Designing a minibinder against a Paenibacillus transglycosylase

The surface this binder covered had two parts: a set of strands with exposed backbone and hydrophobic side chains, and neighbouring helices rich in charged and polar residues. The target was a transglycosylase from Paenibacillus, possibly just one domain of it, and the binder was an 82-residue helical miniprotein. Nothing was measured experimentally; all structures and binding effects were computational predictions.

Target sequence: MKTHCDAGCQKAFEVESFKTVNLKDGIDKLCFECPHCQREYVAFYRDAEIRKLQARIRRVQRRFADPNDNHKDAAKKEAELKATIKEKMDELRARIEERERMPPSLEF

Starting binder: NKELKKLANRLIRIFGSHAYRLIESILSSSDEEEAIKKLEELLKKAKENPALAFIEEVVEGEVKKMSSSELIDKLNEFSKLF

Predicted starting complex, target first:
């Protein structure tokens, strides 16, 4: 997949895979790096709560394969879960990136 | 067509409501034999890397090349595939 390093060296490159990097406290992140300048692009951080929500949205999505299921209800639940996941991911990113700026003795 | 329905249901199980748009596009632009081939190729890619296969299909609909910052926004949108 072709892209360019807009936040770094501006060079074009191919993204061949996305990395899952384990952090402490049961948190991971999905990212890739520019091969030219090593700029990191983090798509999201994920904790145990978010992983549980992702499992739930996958179950809801399987309802669409059953023609006898209520697809309007499934679409509503899918949209609600997407919104909740986004909210939780935004909150987690803010906490992690705030922590990275603070000395360890000031963590909460 | 039984083969088309089987392939479509597999895509729906993986991609949810987003698969309906992809399936409709393929069916409207292809005859039955060509549609079966396209769905089989997409499922083959999805078996190897479902997130990459789906993101590439979504991005191919874009007129311009996507920046790395735009790409991480798209990955976040489809985070359930990871």
């Amino acid at each position: 997949m072709k892209t360019h390093c807009d936040a770094g060296c501006q060079k074009a490159f191919e993204v061949e895979s996305f990395k899952t990097v384990n952090l402490k406290d049961g948190i991971d992140k999905l990212c890739f790096e520019c091969p030219h300048c090593q700029r990191e692009y983090v798509a999201f951080y994920r904790d145990a709560e978010i992983r549980k929500l992702q499992a739930r949205i996958r179950r809801v999505q399987r309802r669409f394969a059953d023609p006898n299921d209520n697809h309007k209800d499934a679409a509503k639940k899918e949209a609600e879960l997407k919104a909740t996941i986004k909210e939780k991911m935004d909150e987690l990113r803010a906490r992690i990136e705030e922590r990275e700026r603070m000395p360890p003795s000031l963590e909460f | 067509n039984k083969e088309l329905k089987k392939l479509a249901n597999r895509l729906i199980r993986i991609f949810g409501s987003h698969a309906y748009r992809l399936i409709e596009s393929i069916l409207s632009s292809s005859d039955e034999e060509e549609a079966i081939k396209k769905l089989e190729e997409l499922l083959k890619k999805a078996k190897e890397n479902p997130a990459l296969a789906f993101i590439e299909e979504v991005v191919e609909g874009e007129v311009k090349k996507m920046s790395s910052s735009e790409l991480i926004d798209k990955l976040n949108e489809f985070s359930k595939l990871f």

A script chose the mutations, always in the binder, and applied each set to the running best.

Design 1 changed arginine 13 to aspartate, isoleucine 72 to threonine and phenylalanine 82 to tyrosine. For this variant, predicted affinity declined. No reliable pose emerged, leaving only the old contacts as clues. Ile72 had rested on the target's Phe32, Tyr41, Val42 and Ala43, a greasy patch that plausibly suited a small, polar threonine less well.

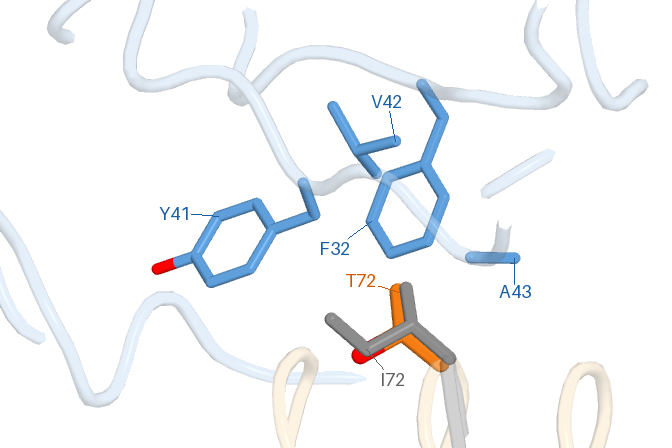
Isoleucine 72 to threonine beside target Phe32, Tyr41, Val42 and Ala43, with the old side chain gray, the new one orange and target residues blue. Only one of the repeated predictions is pictured each time, with dashes for its possible hydrogen bonds; some don't hold up in repeat predictions, and the text doesn't count them.

Design 2 combined glycine 16 to tyrosine, leucine 75 to methionine and phenylalanine 82 to isoleucine. Its modelled affinity sank far below the running best, and its placement was uncertain. Leu75 and Phe82 had shared the target's Phe18 and Leu30, so that hydrophobic cluster may have been disturbed. Tyrosine also added bulk to a binder loop that skimmed target Phe64.

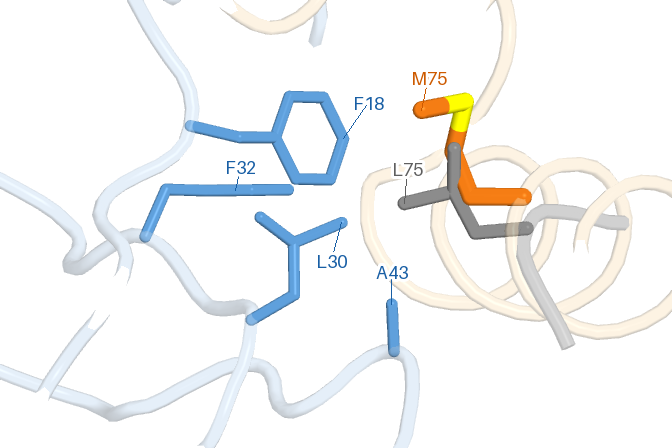
Leucine 75 to methionine near target Phe18, Leu30, Phe32 and Ala43.

With glutamate 56 to valine, serine 68 to phenylalanine and phenylalanine 82 to tryptophan, design 3 had much lower computed affinity. Again there was no trustworthy pose. Ser68 had sat tightly against the target, hydrogen bonding to Thr3, His4 and Asp6, where a phenyl ring probably lacked room.

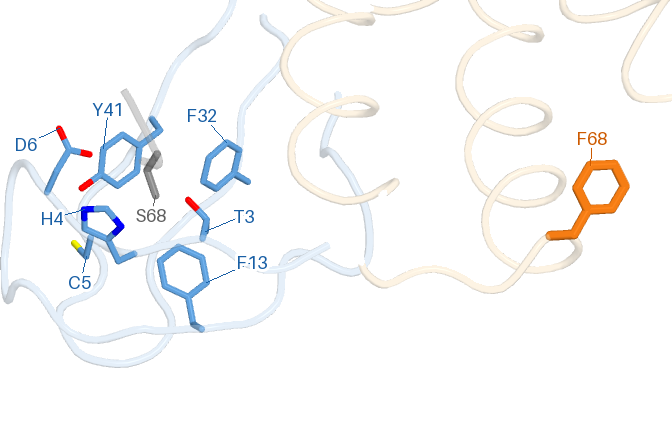
Serine 68 to phenylalanine, overlaid on the earlier pose, with target Thr3, His4, Asp6, Phe32 and Tyr41.

Design 4 carried arginine 13 to glycine, glutamate 77 to tryptophan and lysine 80 to glutamine. Predicted affinity improved greatly, making it the running best. In the binder's C-terminal helix, Lys80 had sat near the target's like-charged Lys82, whereas neutral Gln80 hydrogen bonded to it. Trp77 packed against that same lysine, where glutamate had made no steady contact, while Gly13 only grazed the target. Charge relief and added packing may both have helped.

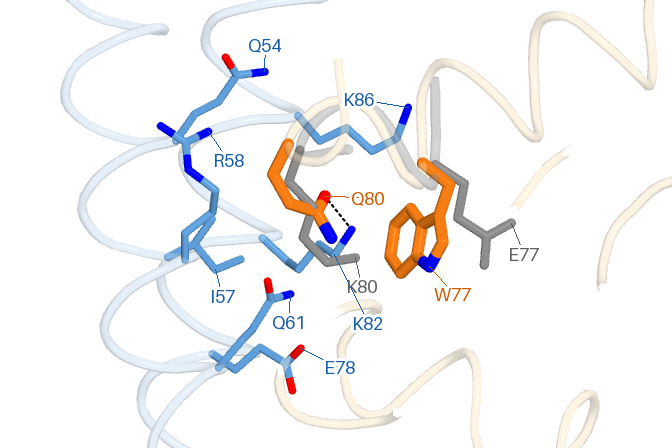
Lysine 80 to glutamine and glutamate 77 to tryptophan, with target Ile57, Arg58, Gln61 and Lys82.

Design 5 introduced isoleucine 12 to lysine, leucine 52 to glutamate and phenylalanine 82 to glutamine. Its modelled affinity fell below the running best. Lys12 still touched target Phe64, and Gln82 traded packing on target Leu30 for a backbone hydrogen bond to Arg58. Glu52 brought a charge against the target's Phe18, possibly a poor match, and binder Ile55 lost that ring.

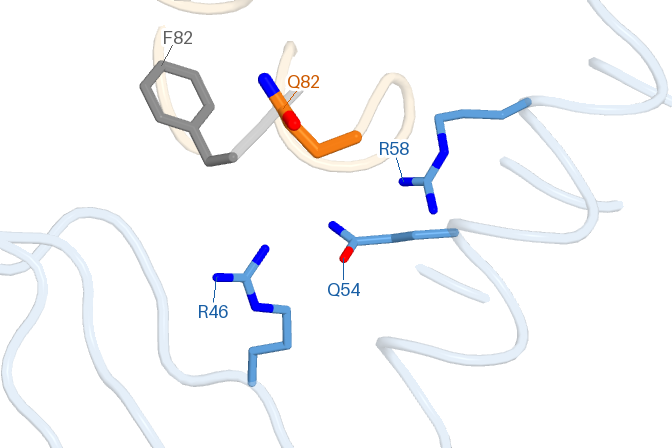
Phenylalanine 82 to glutamine near target Arg46, Gln54 and Arg58, with the old binder overlaid on the new pose.

Design 6 grouped leucine 52 to glutamate, glutamine 80 to histidine and phenylalanine 82 to glutamine. Computed affinity was far lower than the running best's. His80 hydrogen bonded to the target's Gln61 instead of its Lys82, and binder Trp77 lost its bond to that lysine too. Glu52 made no steady contact, and Gln82 lay on target Leu30 and Phe44. No single cause stood out.

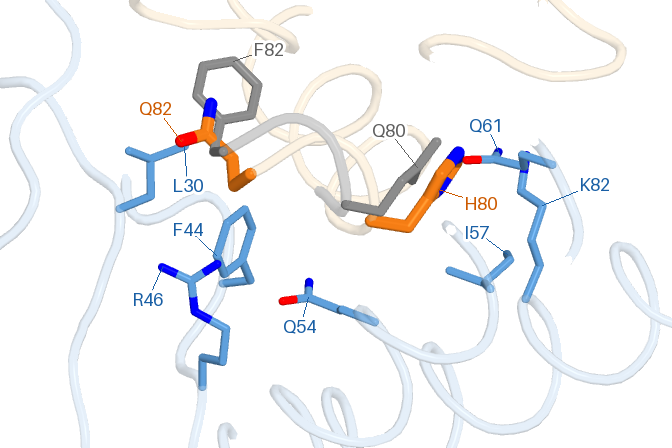
Glutamine 80 to histidine and phenylalanine 82 to glutamine, with target Leu30, Phe44, Ile57, Gln61 and Lys82.

For design 7, with isoleucine 12 to lysine, serine 68 to alanine and leucine 75 to phenylalanine, predicted affinity improved. It became the running best. Ala68 gave up serine's side-chain hydrogen bonds but kept the backbone ones, and added target Phe13 to its contacts with Phe32 and Tyr41. A methyl group plausibly suited this aromatic nook. Phe75 packed on target Met1 and Phe18, while Lys12 stayed on Phe64.

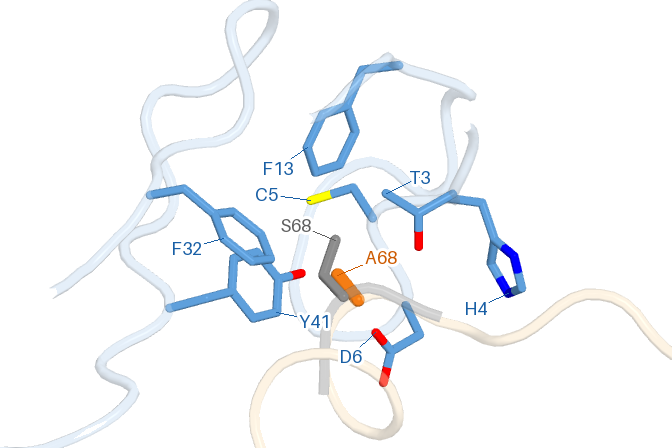
Serine 68 to alanine among target Thr3, His4, Asp6, Phe13, Phe32 and Tyr41.

Design 8 changed serine 69 to histidine, isoleucine 72 to leucine and glutamine 80 to threonine. Its modelled affinity dropped below the running best. His69 preserved the hydrogen bonds to target Asp6, but Leu72 lacked isoleucine's contact with target Phe18, and Thr80 lost the bonds to target Arg58 and Lys82. Either loss could have mattered.

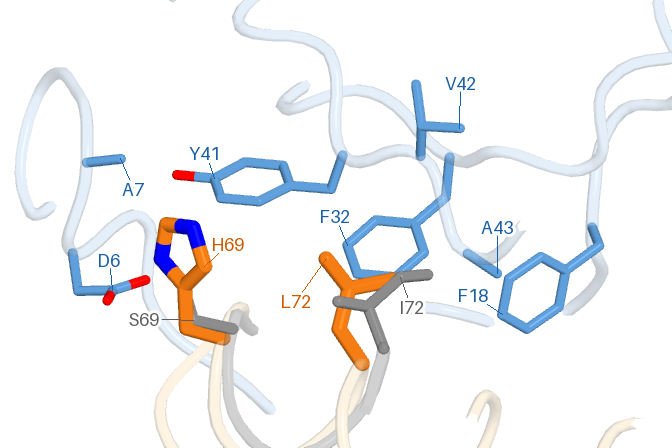
Isoleucine 72 to leucine and serine 69 to histidine, with target Asp6, Phe18, Phe32 and Tyr41.

Glycine 16 to tryptophan, isoleucine 72 to serine and asparagine 76 to isoleucine made up design 9. Computed affinity was much lower, with no dependable pose. Serine offered little to the hydrophobic patch under position 72, isoleucine could not replace Asn76's side-chain hydrogen bond to the backbone of target Ala43, and tryptophan may have crowded the binder's loop.

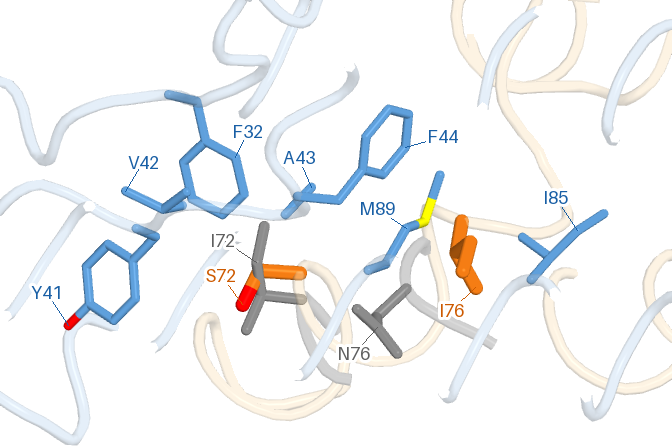
Isoleucine 72 to serine and asparagine 76 to isoleucine, with target Phe32, Tyr41, Ala43 and Phe44.

Design 10 combined isoleucine 55 to valine, alanine 68 to serine and phenylalanine 75 to leucine. Predicted affinity declined. The two reversions restored serine's hydrogen bonds but gave up contacts with target Phe13 and Met1, and the shorter Val55 also lost Met1. Hydrophobic packing here seemed worth more than extra polar bonds.

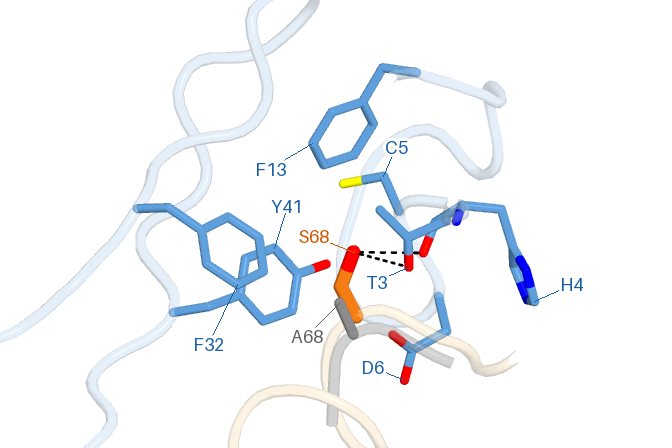
Alanine 68 to serine beside target Thr3, His4, Phe13, Phe32 and Tyr41.

Design 11 carried alanine 51 to leucine, glutamine 80 to histidine and phenylalanine 82 to glutamine. Its modelled affinity rose above the running best, which it replaced. Leu51 reached the target's Phe18 and Phe44, where alanine had made no steady contact. His80 packed on target Ile57 and Lys82, and Gln82 left Phe18 but gained a backbone bond to target Arg58. Those two mutations had also appeared in design 6, which suggested Leu51 was helping, although the parent designs differed.

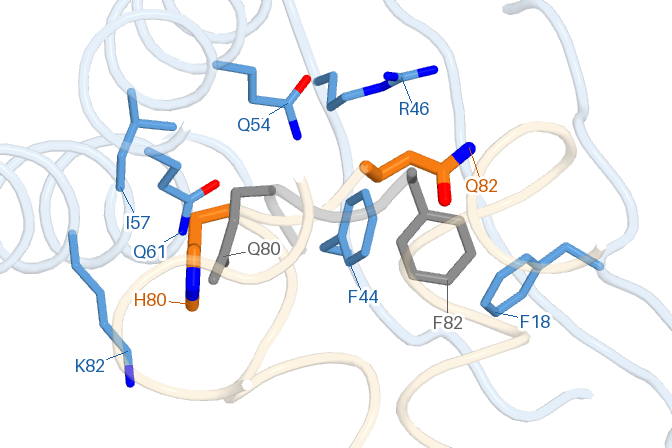
Phenylalanine 82 to glutamine and glutamine 80 to histidine, with target Phe18, Phe44, Ile57 and Lys82.

With leucine 52 to glutamate, glycine 61 to alanine and phenylalanine 75 to alanine, design 12 had lower computed affinity. Ala75 kept target Phe18 but lost Met1 and Phe32, and Ala61 made no steady contact. Glu52 lay near the target's Glu16, perhaps repelling it, while neighbouring Leu51 lost its hold on target Phe44.

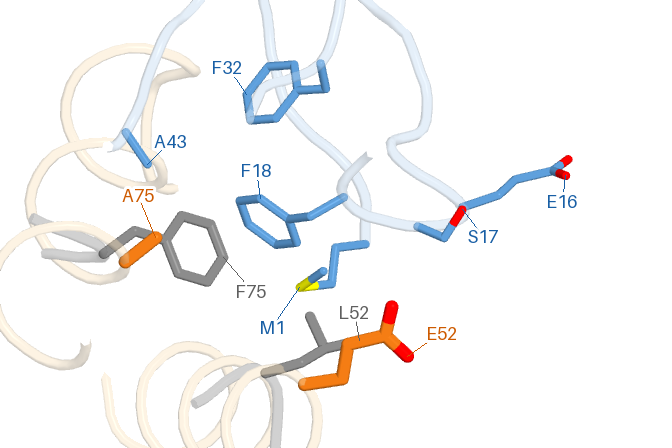
Phenylalanine 75 to alanine and leucine 52 to glutamate, with target Met1, Glu16, Phe18 and Phe32.

Design 13 introduced isoleucine 14 to methionine, serine 67 to arginine and alanine 68 to valine. Predicted affinity declined. Arg67 formed a salt bridge with target Asp6, but binder Ser69 lost its bonds to that residue. Val68 lost target Phe13 and the backbone pairing with His4, suggesting that even modest bulk disturbed this junction. Met14, like isoleucine, hardly met the target.

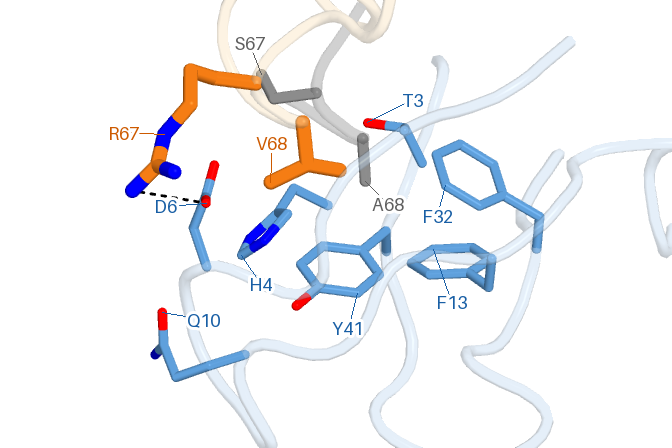
Alanine 68 to valine and serine 67 to arginine, with target Thr3, His4, Asp6 and Phe13.

Design 14 changed lysine 12 to isoleucine, serine 79 to proline and histidine 80 to tyrosine. Its modelled affinity sank far below the running best, and the binder shifted. Ile12 still met target Phe64, but neither Pro79 nor Tyr80 held a steady contact. Ser79 had touched the target's Phe44, Met89 and Gln54, and proline, lacking a backbone amide hydrogen, may have distorted the helix there.

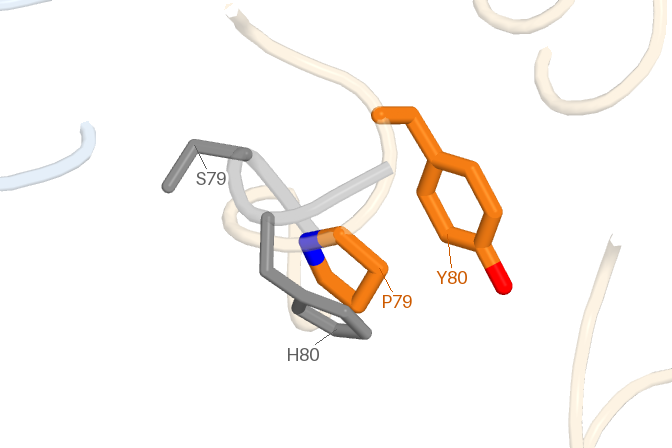
Serine 79 to proline and histidine 80 to tyrosine, with the old binder overlaid on the new pose and no target residue near enough to draw.

Design 15 grouped glycine 16 to glutamate, glutamate 56 to lysine and valine 59 to tyrosine. Computed affinity was far lower, and no convincing pose was found. Glu56 and Val59 had both touched target Met1. Gly16 had lain near target Phe64 and Glu78, so glutamate risked both crowding and repulsion.

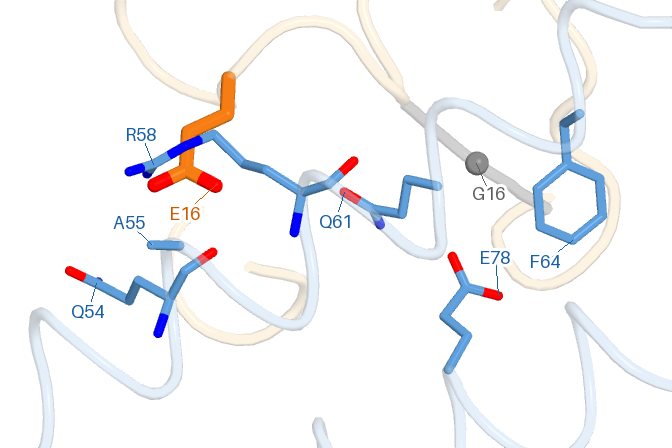
Glycine 16 to glutamate, overlaid on the earlier pose, with target Gln61, Phe64 and Glu78.

For design 16, with histidine 18 to aspartate, lysine 65 to glutamate and phenylalanine 75 to alanine, predicted affinity improved, and it became the running best. His18 had only brushed the target; Asp18 formed a salt bridge with its Lys82, despite lying near Glu78. Glu65, in a loop where lysine had lacked steady contacts, packed on target Lys2 and Thr3 and hydrogen bonded to His4. Ala75 shed the same contacts as in design 12, so the two acidic residues were the likelier source of the gain.

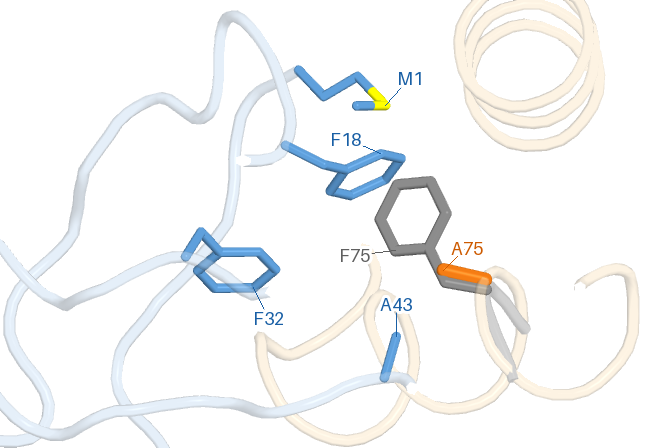
Phenylalanine 75 to alanine beside target Met1, Phe18, Phe32 and Ala43.

Design 16 was the best overall, built from designs 4, 7 and 11, with a confidently modelled interface and far better predicted affinity than the start.

Final binder: NKELKKLANRLKGIFGSDAYRLIESILSSSDEEEAIKKLEELLKKAKENPLLAFIEEVVEGEVKEMSASELIDKANWFSHLQ

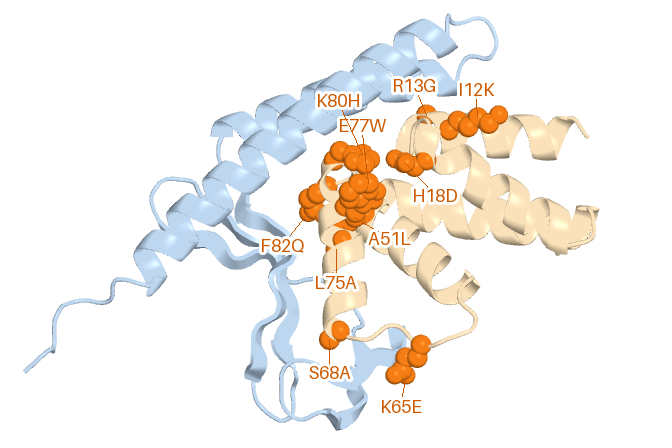
The final complex, with the target pale blue, the binder pale orange and side chains that differ from the start as orange spheres.

Because mutations came in threes, single-position lessons remained inferences. The predictions favored an interface carried by the binder's C-terminal helix and the loop before it: backbone bonds from positions 66 to 69 to target Thr3, His4 and Asp6, a small alanine at 68, isoleucine at 72 on the hydrophobic strands, and Asn76 and Ser79 farther along. They also favored hydrophobic residues at 51, 52 and 55 around target Phe18, acidic ones at 18 and 65 near target Lys82 and Lys2, and tryptophan at 77 with glutamine or histidine, rather than lysine, at 80. Positions 75 and 82 could do without aromatic rings in the right company. The changes to avoid, each seen only in designs with lower predicted affinity, were replacing Gly16 or Ile72, glutamate at 52, valine or phenylalanine at 68, and proline at 79.